Side-chain substitutions in an antibody Fv directed at a Eubacterium acyl carrier protein

The surface covered by this antibody Fv, on an acyl carrier protein from Eubacterium, consists of a helix bearing both nonpolar and charged side chains, an acidic loop, and a short stretch beyond it that presents a tyrosine and an arginine. All structures here are predicted, and every change in binding is a computed judgement of them, not a measurement.

The target sequence is: MRNDIVEILCDINPLLDPDDEDMSIAEFLESKQLMELIARLEDHFDIDIPYDDRNEDNFYSVDTIIELLERLQ

The starting Fv is: VH: EVQLVQSGAEVKKPGSSVKVSCKASGYTFTKYVISWVRQAPGQGLEWMGEITPRSGRTYYAQKFQGRVTITADESTSTAYMELSSLRSEDTAVYYCARSRRYYPDYDYWGQGTLVTVSS VL: NFMLTQPHSVSESPGKTVTISCTRSSGKISDDYVQWYQQRPGSAPTTVIYRDSNRPSGVPDRFSGSIDSSSNSASLTISGLKTEDEADYYCQSYEFGDPDTVFGGGTKLTVL

The two are predicted to dock like this:
Amino acid sequence: MRNDIVEILCDINPLLDPDDEDMSIAEFLESKQLMELIARLEDHFDIDIPYDDRNEDNFYSVDTIIELLERLQ
Amino acid sequence: EVQLVQSGAEVKKPGSSVKVSCKASGYTFTKYVISWVRQAPGQGLEWMGEITPRSGRTYYAQKFQGRVTITADESTSTAYMELSSLRSEDTAVYYCARSRRYYPDYDYWGQGTLVTVSS
Amino acid sequence: NFMLTQPHSVSESPGKTVTISCTRSSGKISDDYVQWYQQRPGSAPTTVIYRDSNRPSGVPDRFSGSIDSSSNSASLTISGLKTEDEADYYCQSYEFGDPDTVFGGGTKLTVL
């Protein structure tokens, strides 16, 4: 799971450092890039991410994204 | 080849309901969102709502909240839109359209279903 | 929500280039993808541009889409106009986190 998320993130934004704990992924990504991330996560993991879950807390880090995906499975 | 085939034209009286079907083929039905868009005569396109067939999750435009119900049947790869309490201003062509990855960027459209509401 | 404003009609001669504008009333047009649909009389819409500038398979490369952040608008450009391009054209966009989608009012293209 983690490696797939990191690969998707780096494909979307090569400047993103997935190990930088001082940077919110949701704030770093442009709006279109965050939409692309959500779309790729849904497709890759065969899940639906509700609009209410599309927030900074859930998309703060790779770890919070993992927690979100595990809850939606 | 991807296709969305809708049910035939309907004539309805005010106060009644209509249920339009949209049968999908040529793709994995559960991987795409189905949206419903209508067009009154001589007017533009108006989004009504959508369904994610895998989960059954729906979202409706505020204007139609309480009057529209969108459903999907995975076993037949068919989406449905039901509009209740019909008025003459609901006379329109009703389209289903497919989008991917929660993008409302519709790559395939049904042929449209004319619903005429008259007394 | 926001509105997308298009000119009611545009016209141009065969072989020339036309640009159809789509101006967003609030929020940044550059933050959200813009689609363009072609609709001939009596027919369902078909996609000619998706996600700002991409063409679906089968759409000629004389169709192009662009975004202008300074005017907060999107544009559909059709070069080498043909009489078959005569149709209604709609832009469409949305806001991140909002399932509601917004269509422009439509533009009638006449090829004279």
């Amino acid at each position: 799971m983690r490696n797939d998320i990191v690969e998707i993130l780096c494909d979307i934004n090569p400047l993103l450092d997935p190990d930088d704990e001082d940077m919110s992924i949701a704030e770093f990504l442009e709006s279109k890039q965050l939409m692309e991330l959500i779309a790729r996560l849904e497709d890759h993991f065969d899940i639906d991410i509700p609009y209410d879950d599309r927030n900074e807390d859930n998309f703060y880090s790779v770890d919070t994204i993992i927690e979100l995906l595990e809850r939606l499975q | 080849e991807v296709q969305l085939v809708q049910s035939g034209a309907e004539v309805k009286k005010p106060g009644s309901s209509v249920k339009v079907s949209c049968k999908a083929s040529g793709y994995t039905f559960t991987k795409y969102v189905i949206s419903w868009v209508r067009q009154a005569p001589g007017q533009g396109l108006e989004w009504m709502g959508e369904i994610t067939p895998r989960s059954g999750r729906t979202y409706y435009a505020q204007k139609f909240q309480g009057r529209v119900t969108i459903t999907a049947d995975e076993s037949t790869s068919t989406a449905y839109m039901e509009l209740s309490s019909l008025r003459s201003e609901d006379t329109a062509v009703y389209y289903c359209a497919r989008s991917r990855r929660y993008y409302p960027d519709y790559d395939y459209w049904g042929q449209g279903t004319l619903v005429t509401v008259s007394s | 929500n926001f509105m997308l404003t298009q000119p009611h009609s545009v016209s141009e001669s065969p072989g020339k280039t036309v640009t159809i504008s789509c101006t967003r009333s609030s929020g940044k047009i550059s933050d959200d993808y813009v689609q363009w649909y072609q609709q001939r009389p009596g027919s369902a819409p078909t996609t000619v541009i998706y996600r700002d500038s991409n063409r679906p398979s089968g759409v000629p490369d004389r169709f192009s889409g662009s975004i202008d952040s300074s005017s907060n608008s999107a544009s559909l450009t059709i070069s080498g106009l043909k009489t078959e391009d005569e149709a209604d054209y709609y832009c469409q966009s949305y806001e991140f986190g909002d399932p509601d989608t917004v269509f422009g009012g439509g533009t009638k293209l006449t090829v004279l």

Numbering is sequential along each chain. Binder residues are marked VH or VL, and unmarked residues belong to the target. Each mutant is compared with its parent, the best design at that point.

The first mutant, VL tyrosine 33 to glutamate, is inferior by the score. The tyrosine lies against target Lys32, whereas the glutamate cannot be placed with confidence. A possible charge pair seems a poor exchange for the ring, and the starting design remains the parent.

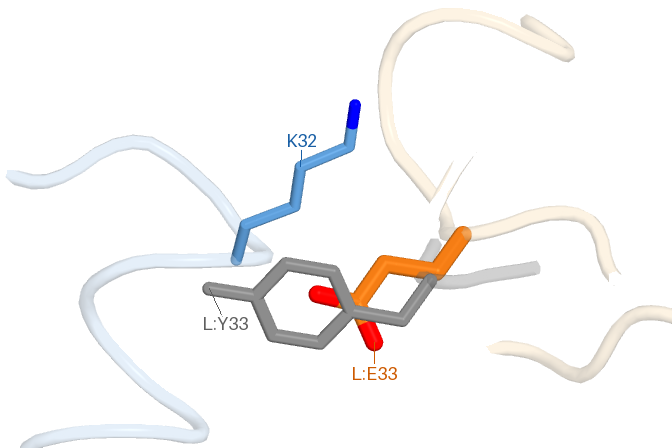
VL tyrosine 33 to glutamate beside Lys32, with the old side chain gray, the new one orange and the target blue. Each close-up shows one of several predicted models, with close polar atoms joined by dashes; the text counts only contacts that most of the models share.

Changing VH tyrosine 102 to valine gives a far superior score. In this third VH binding loop, the tyrosine rests against Glu42, Ile49 and Arg54, while valine settles on Met35, Ile38 and Ala39, a nonpolar patch that probably suits a compact aliphatic group. Nearby, VH Arg101 gains salt bridges to Glu42 and Asp48, although VH Arg100 loses its bridge to Asp43 and VH Tyr103 its packing against Glu36. This mutant becomes the parent.

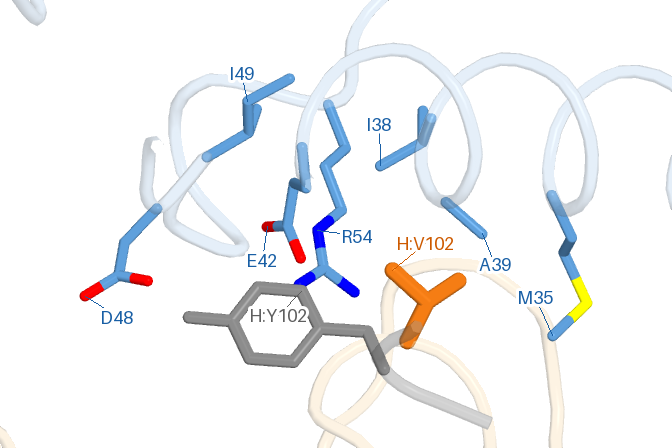
VH tyrosine 102 to valine among target Met35, Ile38, Ala39, Glu42, Ile49 and Arg54.

VL aspartate 31 to glutamine, together with VL glycine 97 to aspartate, is superior by the score. The former keeps a backbone hydrogen bond to Ser31, and the latter only grazes Tyr51 and Arg54. However, the backbone of VL Phe96 gains a hydrogen bond to target Arg54, which is no longer close to the like charge of VH Arg101. Either substitution could be responsible, and both are carried forward.

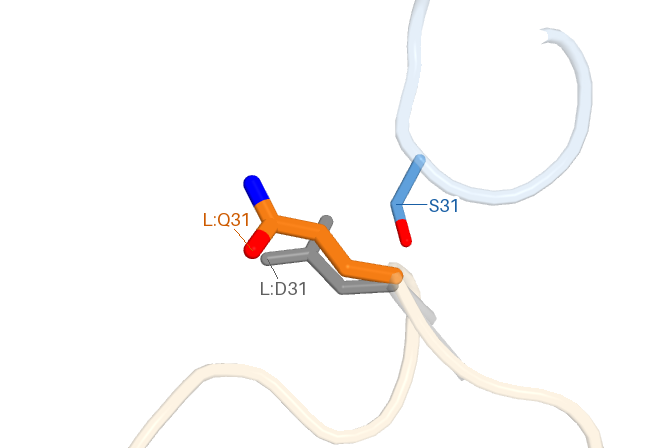
VL aspartate 31 to glutamine beside target Ser31.

Pairing VH tyrosine 59 to isoleucine with VL tyrosine 33 to tryptophan is far inferior by the score. Isoleucine still meets Tyr51 but cannot make the hydroxyl's hydrogen bond to its backbone. Tryptophan covers Lys32 and Met35 as the tyrosine does. The lost bond or the altered shapes may contribute, but the contacts hardly explain so large a penalty.

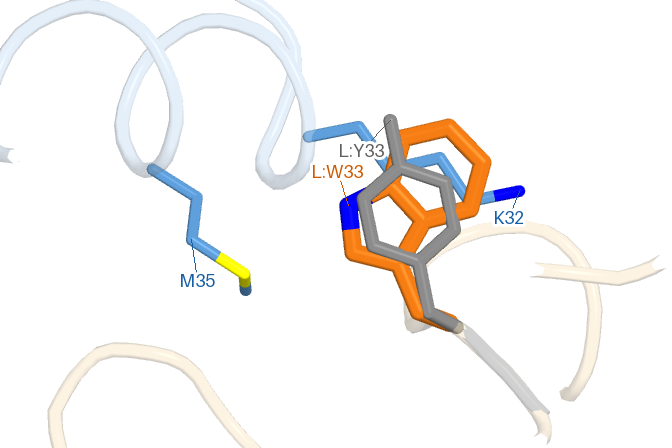
VL tyrosine 33 to tryptophan with target Lys32 and Met35.

A mutant combining VL glutamine 31 to serine, VL aspartate 52 to glutamine and VL asparagine 54 to glutamate scores as inferior. The backbone bond to Ser31 survives, and VL position 54 makes no lasting contact in either form. The likeliest cost is the salt bridge from VL Asp52 to Lys32, which a neutral amide cannot reproduce.

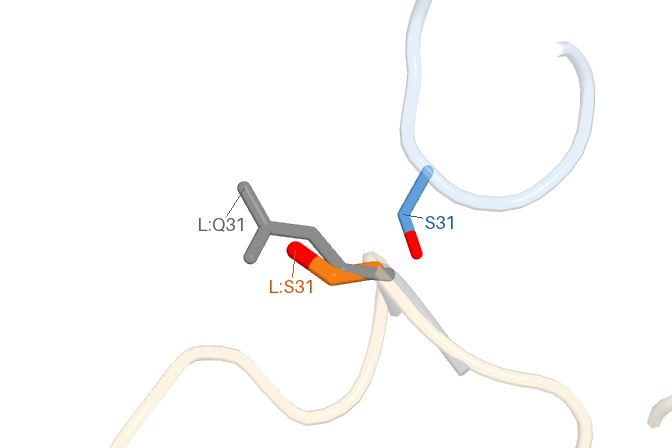
VL glutamine 31 to serine beside target Ser31.

Alone, VL glutamine 31 to serine is level with the parent by the score and is not retained. Here serine only brushes Ser31 and Lys32, without the backbone bond. The preceding loss therefore probably involves the other two substitutions.

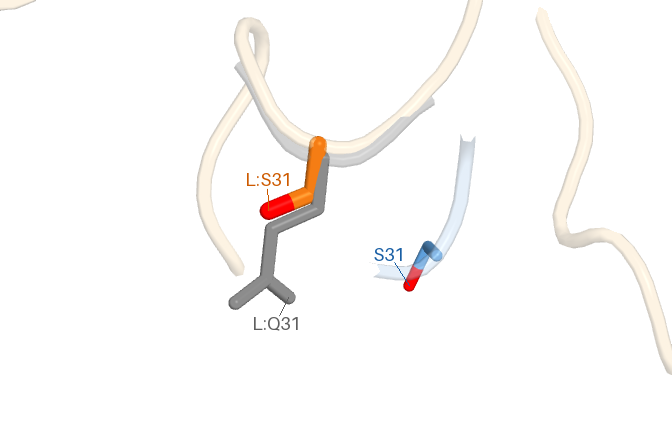
The single substitution VL glutamine 31 to serine, with target Ser31.

VH threonine 52 to histidine, VH arginine 100 to glutamine and VH arginine 101 to proline are jointly superior by the score. Histidine adds light contact with Asp48 and Tyr51, VH position 100 stays unengaged, and proline gives up the salt bridges to Glu42 and Asp48 and a hydrogen bond to the Ile47 backbone. VH Arg54 takes over the links to Asp48 and Ile47, while VH Glu50 gains a hydrogen bond to Tyr51 and VH Tyr59 loses its own. This rearrangement may underlie the gain, though no single substitution can be credited. All three pass into the new parent.

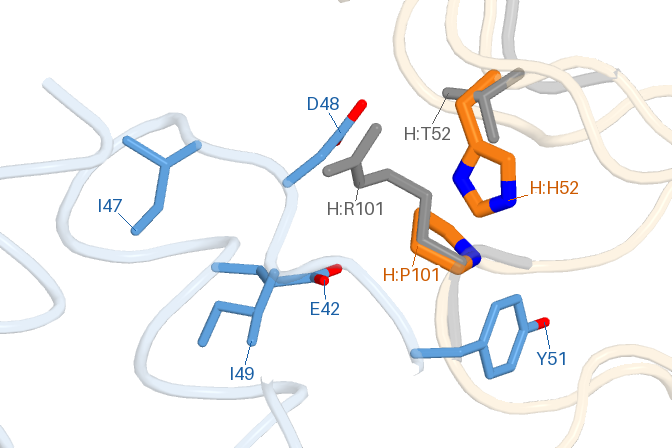
VH arginine 101 to proline and VH threonine 52 to histidine near target Glu42, Ile47, Asp48 and Tyr51.

With VH histidine 52 to tyrosine, VH arginine 54 to asparagine and VL aspartate 32 to tryptophan, the score is inferior. The aromatic residues turn glancing contacts into packing, tyrosine against Asp48 and tryptophan against Ser31 and Met35. The short, neutral asparagine scarcely reaches Asp46, and losing the arginine's salt bridges to Asp46 and Asp48 plausibly outweighs that packing.

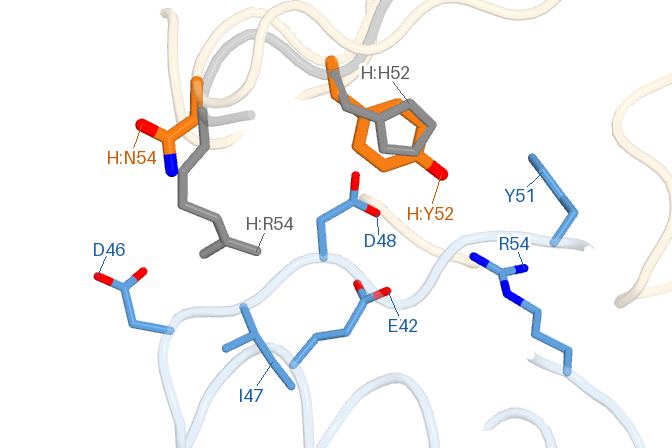
VH arginine 54 to asparagine and VH histidine 52 to tyrosine near target Asp46, Ile47, Asp48 and Tyr51.

The combination of VH histidine 52 to aspartate, VH arginine 57 to alanine and VH valine 102 to tyrosine is far inferior by the score. Aspartate puts a negative charge beside Asp48, alanine loses the contact with Pro50, and tyrosine leaves the nonpolar patch for the stretch from Asp48 to Tyr51. VH Arg54 also lets go of Asp46. Any of these could contribute.

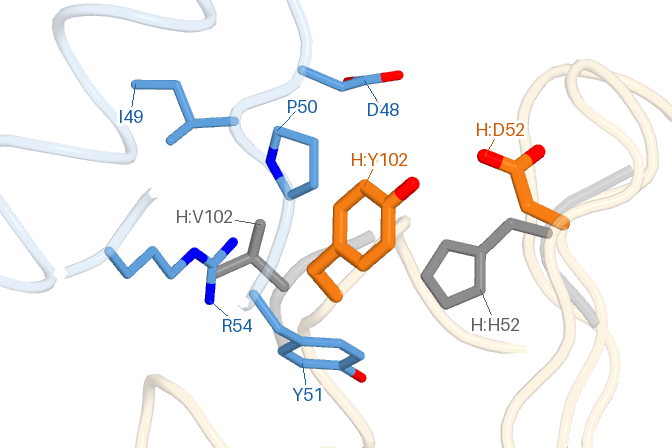
VH valine 102 to tyrosine and VH histidine 52 to aspartate near target Asp48 to Tyr51 and Arg54, with the old binder laid onto the new pose.

VH valine 33 to isoleucine leaves the score essentially unchanged. Neither side chain holds a contact with the target. The bridge between VH Arg54 and Asp48 disappears without evident cost, and the parent stands.

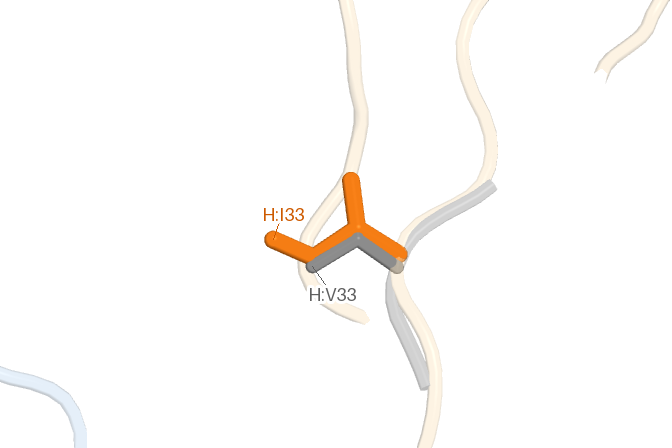
VH valine 33 to isoleucine, with no target residue near enough to be drawn.

By the score, VL proline 99 to valine is inferior. Both residues lie against Tyr51, and VL Asp32 even gains a hydrogen bond to Ser31, so the contacts do not explain the result. A side chain that branches close to the backbone may suit this loop poorly.

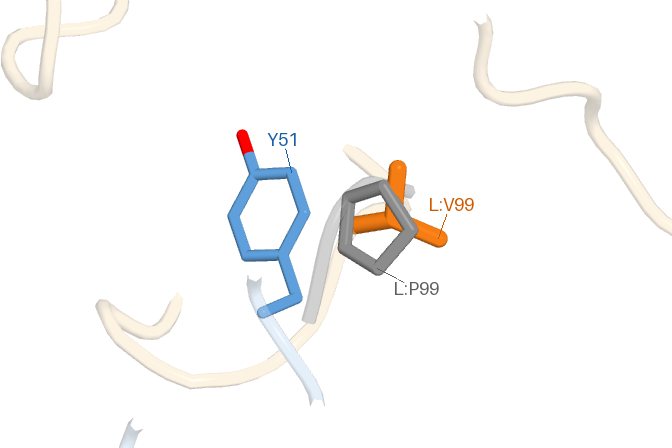
VL proline 99 to valine beside target Tyr51.

Repeated on the present parent, VL glutamine 31 to serine again scores about the same and is not kept. Both residues bond to Ser31 through the backbone, which may be why the side chain matters little.

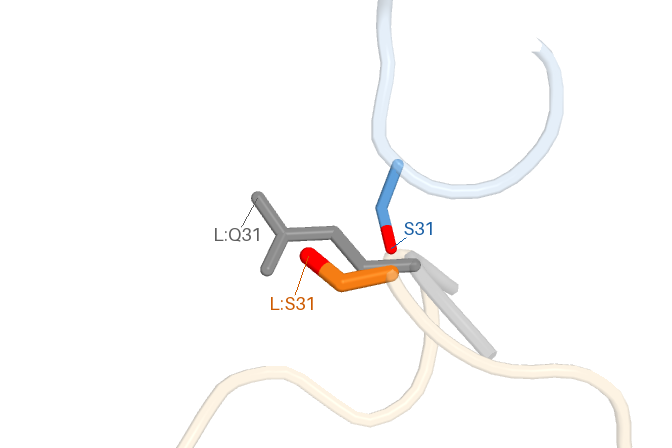
VL glutamine 31 to serine in this parent, with target Ser31.

VL aspartate 97 to tyrosine is equivalent by the score. Either residue only skims Tyr51 and Arg54, suggesting that negative charge is dispensable here. VH Tyr59 recovers its bond to the Tyr51 backbone without apparent benefit, and the aspartate stays.

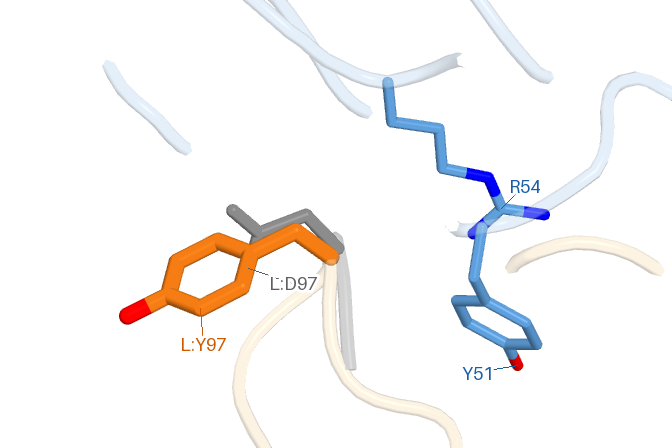
VL aspartate 97 to tyrosine near target Tyr51 and Arg54.

Together, VH arginine 54 to asparagine, VH tyrosine 59 to phenylalanine and VL serine 30 to threonine give a far inferior score. Phenylalanine preserves the packing against Tyr51, and threonine the backbone bond to Lys32. Asparagine forfeits the arginine's hold on Asp46, Ile47 and Asp48. That is the most visible loss, although the two conservative substitutions may add to it.

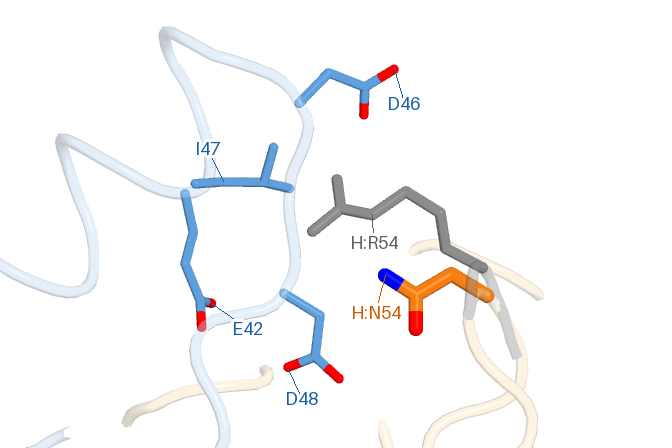
VH arginine 54 to asparagine with target Glu42, Asp46, Ile47 and Asp48.

The mutant with VL phenylalanine 96 to methionine and VL proline 99 to serine roughly matches the parent's score and is not adopted. Methionine keeps the contacts with Leu34, Met35 and Ile38 and the backbone bond to Arg54, losing only the packing against that arginine. Serine still meets Tyr51. A flexible hydrophobic chain can apparently stand in for the aromatic ring.

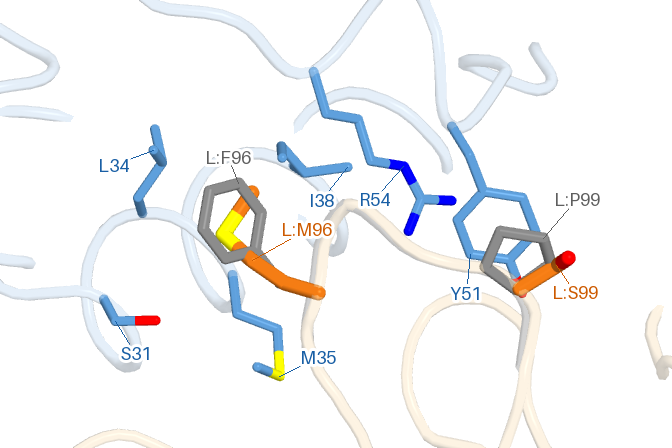
VL phenylalanine 96 to methionine and VL proline 99 to serine with target Leu34, Met35, Ile38, Tyr51 and Arg54.

The score is likewise indifferent to VL aspartate 32 to glutamine. Both residues sit at the fringe of Ser31 and Lys32, with glutamine also brushing Met35. VH Arg54 gains a bond to the Glu42 backbone, while VL Gln31 loses its bond to Ser31. The parent is retained.

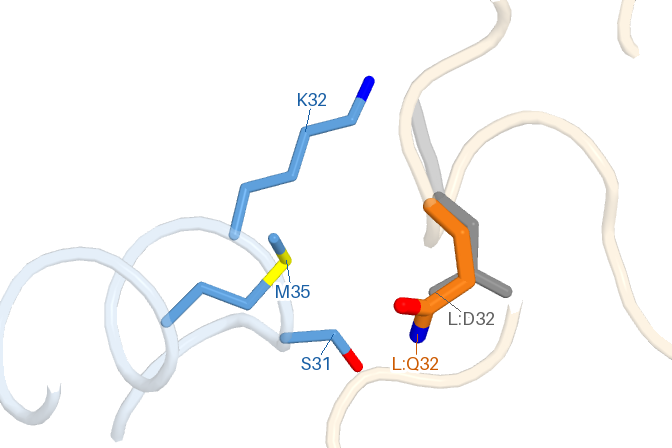
VL aspartate 32 to glutamine near target Ser31, Lys32 and Met35.

VH arginine 54 to methionine with VL phenylalanine 96 to glycine is inferior by the score. Methionine lies against Asp46 and Ile47 but offers them no charge or comparable hydrogen bond. Glycine keeps the backbone bond to target Arg54 while abandoning Leu34, Met35 and Ile38. Both losses are plausible causes.

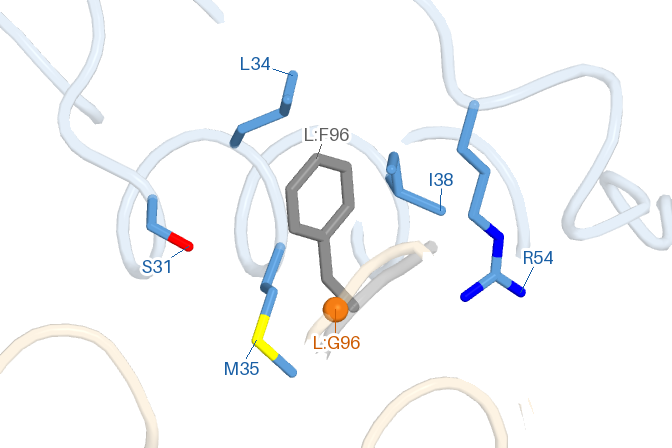
VL phenylalanine 96 to glycine with target Leu34, Met35, Ile38 and Arg54.

Combining VL tyrosine 33 to aspartate, VL aspartate 98 to leucine and VL proline 99 to isoleucine yields an inferior score. Packing against Lys32 and Met35 dwindles to a faint touch on Lys32, while the other two positions meet Tyr51 much as before. The result echoes the earlier single mutants with an acid at VL position 33 and a branched residue at VL position 99.

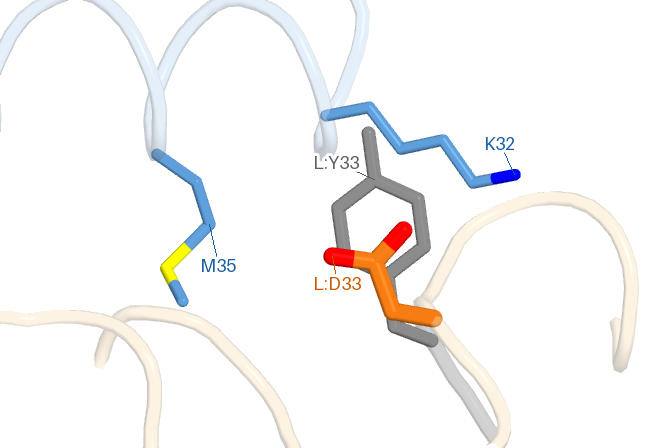
VL tyrosine 33 to aspartate with target Lys32 and Met35.

The best design thus carries VH His52, VH Gln100, VH Pro101, VH Val102, VL Gln31 and VL Asp97. It is far superior to the start by the score, and its interface is predicted with confidence.

Its sequence is: VH: EVQLVQSGAEVKKPGSSVKVSCKASGYTFTKYVISWVRQAPGQGLEWMGEIHPRSGRTYYAQKFQGRVTITADESTSTAYMELSSLRSEDTAVYYCARSQPVYPDYDYWGQGTLVTVSS VL: NFMLTQPHSVSESPGKTVTISCTRSSGKISQDYVQWYQQRPGSAPTTVIYRDSNRPSGVPDRFSGSIDSSSNSASLTISGLKTEDEADYYCQSYEFDDPDTVFGGGTKLTVL

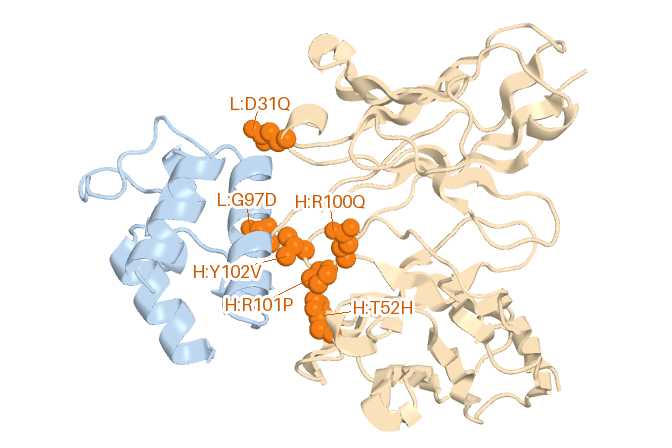
The final complex, with the target pale blue, the binder pale orange and the side chains that differ from the start as orange spheres.

Against this target, the predictions favor nonpolar cover for the helix at Leu34, Met35, Ile38 and Ala39. The clearest evidence is the preference for compact valine over tyrosine at VH position 102. A sizeable hydrophobic residue, phenylalanine or methionine, suits VL position 96, with VH Tyr103 and VL Tyr94 completing the cover, though neither is varied. Around this patch the predictions favor complementary charges, with VH Arg54 facing Asp46 and Asp48 and VL Asp52 facing Lys32, although that evidence comes from combined substitutions. They also favor keeping VL Tyr33 over Lys32 and Met35, and VH Tyr59 and VL Pro99 against Tyr51. VL positions 31, 32 and 97 tolerate some variety. The substitutions to avoid, as modelled, are an acid at VL position 33 or beside Asp48, valine or isoleucine at VL position 99, a neutral residue at VH position 54, and those that withdraw side chains from the nonpolar patch.